Designing a minibinder against a bacterial Dabb family protein

Target, a bacterial Dabb family protein: MTVRHIVLVKVRAEVAESEVSSAMAELGALVGEIPGLLSFVWGRNDSPEEAGKSHTHGFIMEFTDEASRDAYLPDPRHQKAAQGLRAIREAVGGVTIVDFSA

Starting minibinder: MEIEVSVPGRENITALARFDPKEKLLYLRDNYGNEWTEPVDKDTPMTEAELREYGEIALYEHLA

Here is the predicted structure of the unmutated complex.
Amino acid sequence: MTVRHIVLVKVRAEVAESEVSSAMAELGALVGEIPGLLSFVWGRNDSPEEAGKSHTHGFIMEFTDEASRDAYLPDPRHQKAAQGLRAIREAVGGVTIVDFSA
Amino acid sequence: MEIEVSVPGRENITALARFDPKEKLLYLRDNYGNEWTEPVDKDTPMTEAELREYGEIALYEHLA
């Protein structure tokens, strides 16, 4: 079983999609750098069922196991790459995190 | 004022949090040495309860 780390983000309305793509690319570049980080996908929330969408974007990381996910969370490579995401999201309250094994 | 915060279920990572009302910035440093700030639209000092609430949210989001 692997661990899915799902992050839903409220990106500020004035932020251009190119800035979002750049921030996500920095996170995606961690695949192959941080041990046990297997994959990264991201996208815009285009759900037809949520007209006023509370989160604008999301990403999913897959980890080998819980230990790899736990080591990733405080890893300075992760935190440095996440600076771009922090700069574009709503301040305090702009992120929802869901993790599960499957 | 500087306090230590944690996230329930992730107690192995903690952060020291302080707020500067002049800058309107919450400053954080986790127990692994990572430092960051969060803007907070507040120009008065935080109570300890406020600082704990904002710091816990900031640490939670830091785990993204």

The structures and binding effects described here are a model's best guesses, computed rather than measured.

1. The first step combined three swaps in the binder: Ile57 to Met, Leu63 to Phe and Ala64 to Val. Computed binding went down. Originally, Ile57 had rested on target Val92 and Leu63 on target Leu73, while the terminal Ala64 sat against target Val7 and Ile97. The variant could not be placed reliably, perhaps because of the added bulk, but no single swap could be blamed. The starting design remained the baseline.

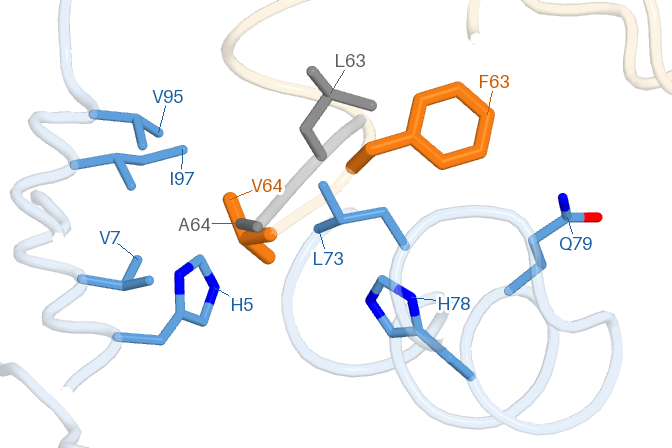
Binder Ala64 to Val and Leu63 to Phe, with old side chains in gray, new ones in orange and target residues, including Val7, Leu73 and Ile97, in blue. The close-ups each come from a single predicted structure, whose polar contacts are dashed; a bond that most other predictions lack is treated as absent in the text.

2. Swapping binder Arg10 to Glu, Trp36 to Arg and Glu38 to Trp had a strongly negative predicted effect. Arg10 and Glu38 had formed salt bridges with target Asp99 and Arg89, respectively, and Trp36 had lain against target Arg86. No dependable binding arrangement emerged. Together the swaps removed complementary charges and risked bringing like charges together, a plausible reason for the loss.

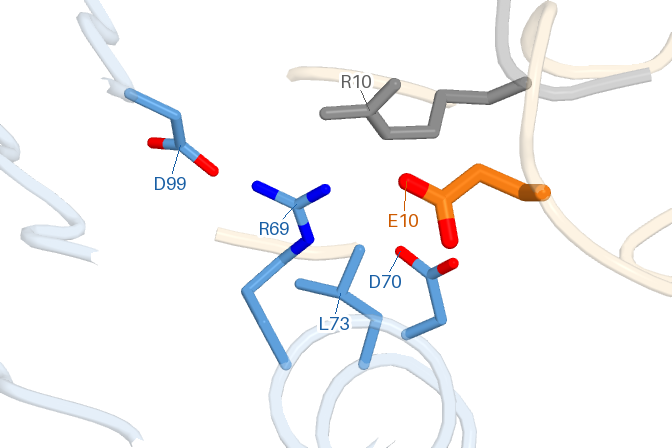
Binder Arg10 to Glu, with target Arg69, Asp70, Leu73 and Asp99.

3. Binder Leu63 to Arg, at the end of the helix, improved predicted binding. Leucine had touched target Leu73. Arginine instead leaned on target Ile97, formed a salt bridge with target Asp99 and hydrogen bonded through its backbone to target His5, gains that apparently outweighed the nearby positive charge of target Arg69. Meanwhile binder Arg10 switched its salt bridge from target Asp99 to Asp70, and binder Ile13 shifted from target Pro74 to Leu73. This variant became the baseline.

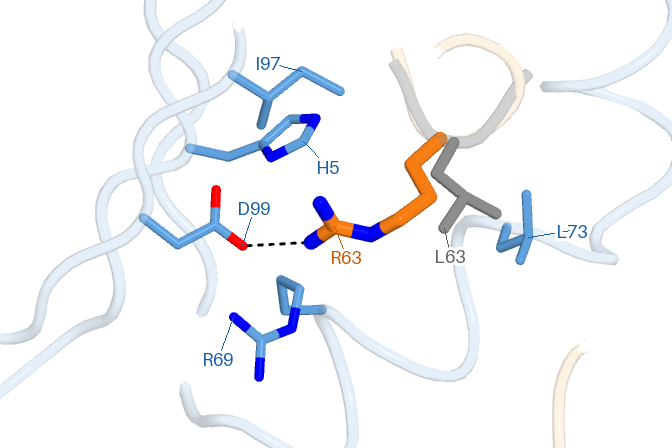
Binder Leu63 to Arg, with target His5, Arg69, Leu73, Ile97 and Asp99.

4. With Glu61 to Arg in the binder's helix, the modelled interaction got much weaker. The glutamate had paired with target Arg89 and hydrogen bonded to the backbone of target Gly93, Gly94 and Val95. With arginine, the binder had no convincing position on the target. Its side chain cannot accept hydrogen bonds as a carboxylate does, and it would probably be repelled by target Arg89.

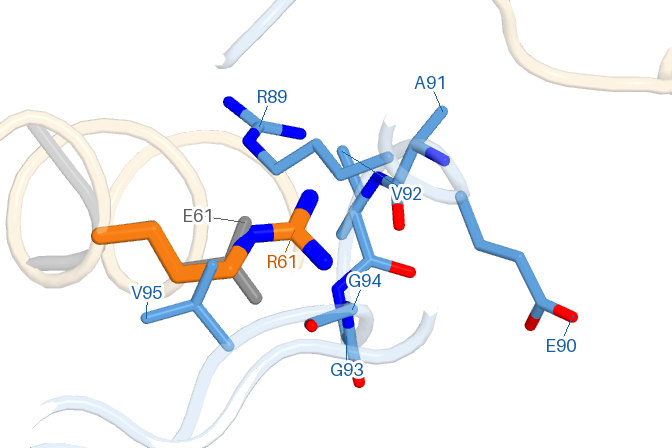
Binder Glu61 to Arg, overlaid on the earlier design's pose, with target Arg89 through Val95.

5. Changing the binder's last residue, Ala64 to Arg, sharply reduced predicted binding. Alanine's methyl group had fitted against target Val7 while its backbone hydrogen bonded to target Tyr72. The new complex was too uncertain to interpret, but a long, charged side chain was probably a poor match for this largely hydrophobic spot.

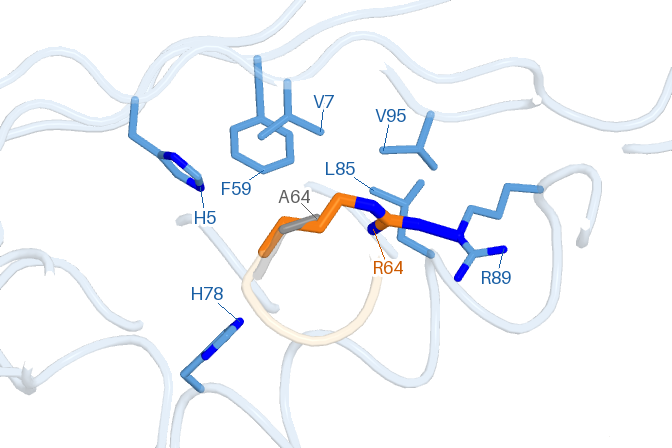
Binder Ala64 to Arg, with target residues including His5, Val7, Phe59 and Leu85.

6. Binder Ala64 to Ile sent computed binding far down. Isoleucine is hydrophobic, like the target Val7 that alanine had touched, yet no reliable complex was predicted. Taken with the arginine result, this suggested that size mattered here: a larger side chain might keep the binder's terminal backbone from reaching target Tyr72.

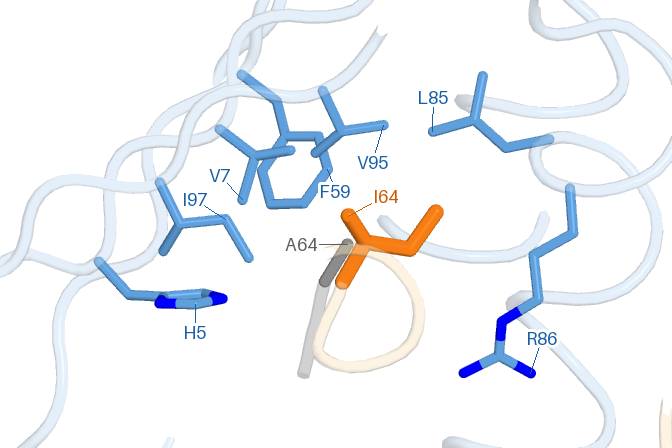
Binder Ala64 to Ile, with target residues including Val7, Phe59, Val95 and Ile97.

7. In a binder loop, Tyr32 to Leu was expected to reduce affinity greatly. The tyrosine had lain against target Pro74, and without it the binder's placement became uncertain. Aromatic rings often stack well on proline, so the likely loss was a flat face that branched leucine could not supply.

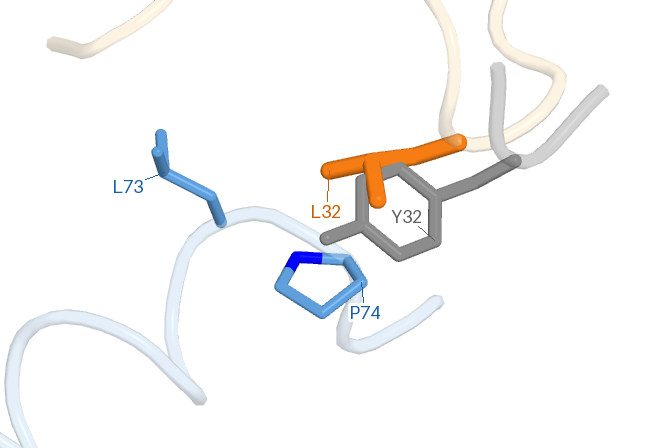
Binder Tyr32 to Leu, with target Leu73 and Pro74.

8. The predicted effect of binder Glu61 to Lys was strongly negative. As in step 4, a positive side chain replaced the group that had engaged target Arg89 and the target backbone from Gly93 to Val95, and no trustworthy arrangement was found. Two different cations faring alike pointed to charge repulsion, the loss of a hydrogen bond acceptor, or both.

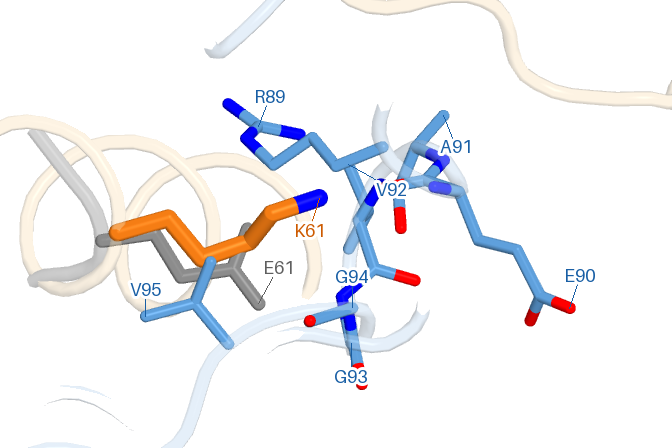
Binder Glu61 to Lys, overlaid on the earlier design's pose, with target Arg89 through Val95.

9. Binder Arg63 to Val made the modelled interaction much weaker. Valine touched target Leu73 but gave up arginine's contacts with target His5, Ile97 and Asp99. Binder Arg10 returned from target Asp70 to Asp99, largely restoring the starting pattern. Valine's short reach and lack of charge probably contributed, as might its poor fit in helices. The baseline was still the design from step 3.

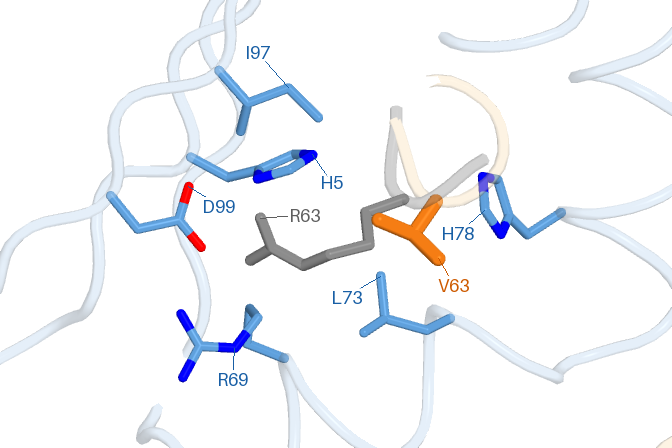
Binder Arg63 to Val, with target residues including His5, Leu73, Ile97 and Asp99.

10. On the binder's fourth strand, Asn34 to Trp raised computed binding. In the baseline, asparagine had only rested against target Gln79. Tryptophan kept that contact, reached target Pro76 and hydrogen bonded to the backbone of target Pro74, recovering a bond lost in step 3. Its indole offers both a broad surface and an NH donor, which seemed to suit this proline-bearing patch. The swap was carried forward.

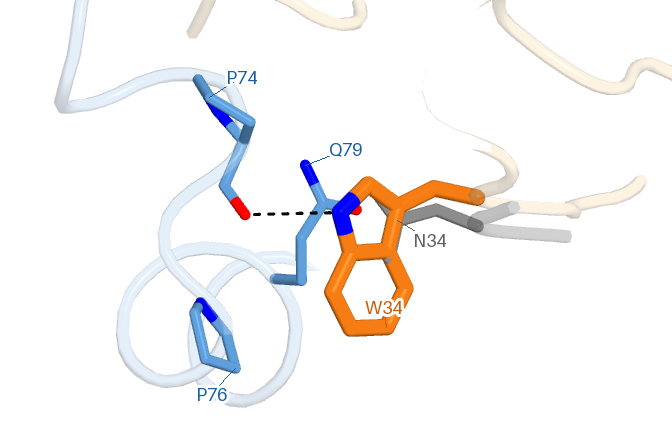
Binder Asn34 to Trp, with target Pro74, Pro76 and Gln79.

11. Further along that strand, binder Glu38 to Tyr greatly reduced predicted binding. The glutamate had made a salt bridge with target Arg89 and touched target Val92. The variant could not be positioned with any certainty. Losing the charge pair was a reasonable explanation, although the bulky ring might also have been hard to accommodate.

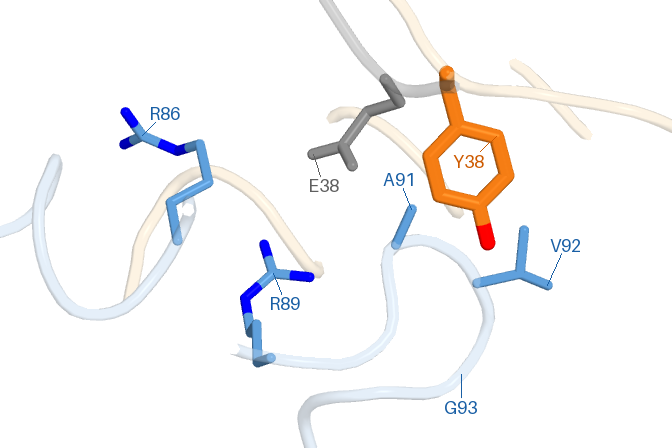
Binder Glu38 to Tyr, with target Arg86, Arg89, Ala91, Val92 and Gly93.

12. This step paired binder Pro39 to Glu with Glu61 to Gln, and the predicted effect was positive. Proline had sat against target Ala91, whereas Glu39 only grazed target Ala91 and Val92. Gln61 lost the salt bridge but still lay against target Arg89 and Val95, and it hydrogen bonded to the backbone of target Ala91, Gly93 and Gly94. An amide can both donate and accept hydrogen bonds, which may have suited this loop. Neither swap was tested alone, so neither could take the credit, but a negative charge at binder position 61 was evidently dispensable here. Both entered the baseline.

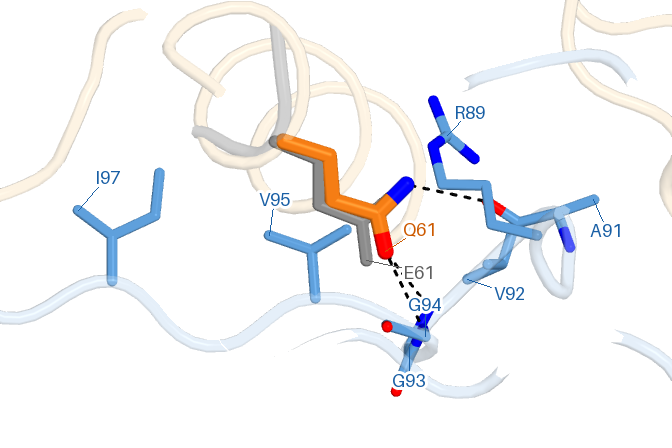
Binder Glu61 to Gln, with target residues including Arg89, Ala91, Gly93, Gly94 and Val95.

13. Two binder loop swaps, Ile13 to Leu and Lys42 to Leu, brought computed binding down steeply. Leu13 touched target Leu73 just as isoleucine had, and binder position 42 had no lasting contact with the target before or after. The contacts did not explain the result.

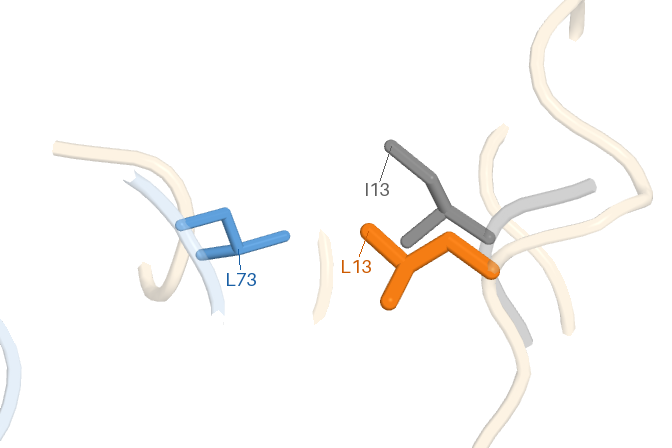
Binder Ile13 to Leu, with target Leu73.

14. Ile57 to Glu and His62 to Asn, both in the binder's helix, were together expected to reduce affinity. Glu57 traded a hydrophobic contact with target Val92 for a hydrogen bond to the backbone of target Gly93. Asn62 hydrogen bonded to target Arg86, where histidine had touched target Leu73. Binder Arg63 also lost its hold on target Ile97 and Asp99. The new polar bonds apparently did not repay these losses, and neither swap was kept.

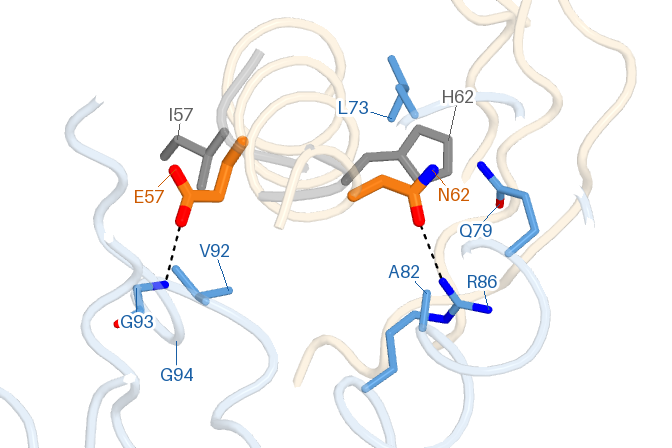
Binder His62 to Asn and Ile57 to Glu, with target residues including Leu73, Arg86, Val92 and Gly93.

15. With binder Lys42 to Leu alone, the modelled interaction got far weaker. Neither side chain made a steady contact with the target. Elsewhere, binder Gln61 gained a contact with target Val92 and binder Arg63 lost one with target Ile97, shifts that hardly explained so large a drop. An effect on the binder's own fold was possible. Whatever the cause, this swap could account for the result of step 13.

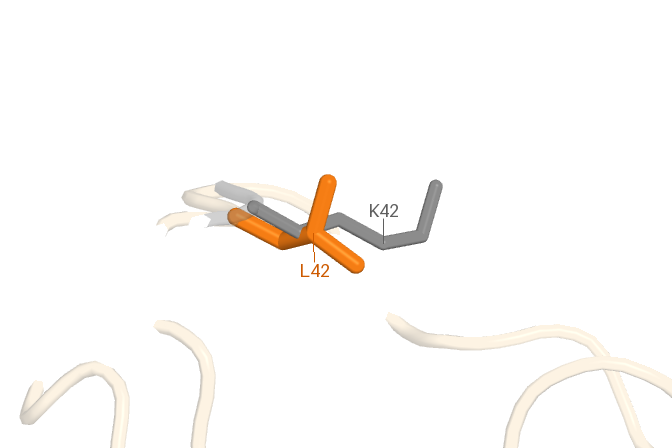
Binder Lys42 to Leu, with no target residue near enough to be drawn.

16. Binder Ile13 to Leu, Arg29 to Thr and Glu53 to Lys together improved predicted binding. Leu13 stayed against target Leu73, while binder positions 29, on the third strand, and 53, in the helix, had no steady target contact in either form. Binder Arg10 settled against target Asp70 and Leu73 and hydrogen bonded to the backbone of that aspartate. Binder Arg10 and Arg63 were also no longer close to target Arg69, although Arg63 lost its contact with target Ile97. Better packing and less repulsion may have produced the gain, but no individual swap could be credited. All three were kept.

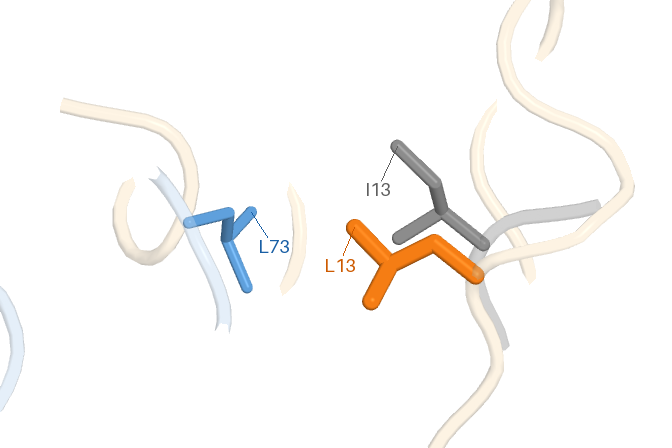
Binder Ile13 to Leu, shown beside target Leu73.

The design from step 16 was the best overall, with a confidently modelled interface and predicted binding far above that of the start. It carried Ile13 to Leu, Arg29 to Thr, Asn34 to Trp, Pro39 to Glu, Glu53 to Lys, Glu61 to Gln and Leu63 to Arg.

Final minibinder: MEIEVSVPGRENLTALARFDPKEKLLYLTDNYGWEWTEEVDKDTPMTEAELRKYGEIALYQHRA

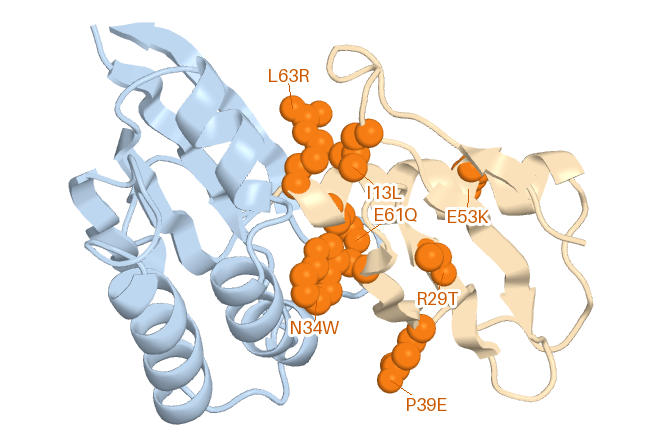
The whole final complex, with the target in pale blue, the binder in pale orange and side chains that differ from the start as orange spheres.

Against this target, the predictions favored a closely fitted binder C-terminus. Position 64 did best as a small alanine beside target Val7, with its backbone bonded to target His5 and Tyr72. Binder position 61 called for a side chain able to accept hydrogen bonds from the target backbone around Gly93 and Gly94, either glutamine or glutamate. At binder position 63, arginine was favored over leucine and valine, though its salt bridge with target Asp99 was not among the final contacts, where it touched target Leu73 and His5.

Elsewhere on the binder, the predictions favored aromatic Tyr32 and Trp34 against target Pro74 and Pro76, and an acidic Glu38 opposite target Arg89. Binder Arg10 and Leu13 covered target Leu73, binder Tyr54 and Ile57 covered target Val92, and binder Trp36 and Tyr60 met target Arg86 and Ile97, respectively, though none of these positions was varied alone. The binder changes that the predictions argued against were a positive charge at 61, bulk at 64, valine at 63, loss of the ring at 32 or the acid at 38, and leucine at 42, even though that position made no steady contact with the target.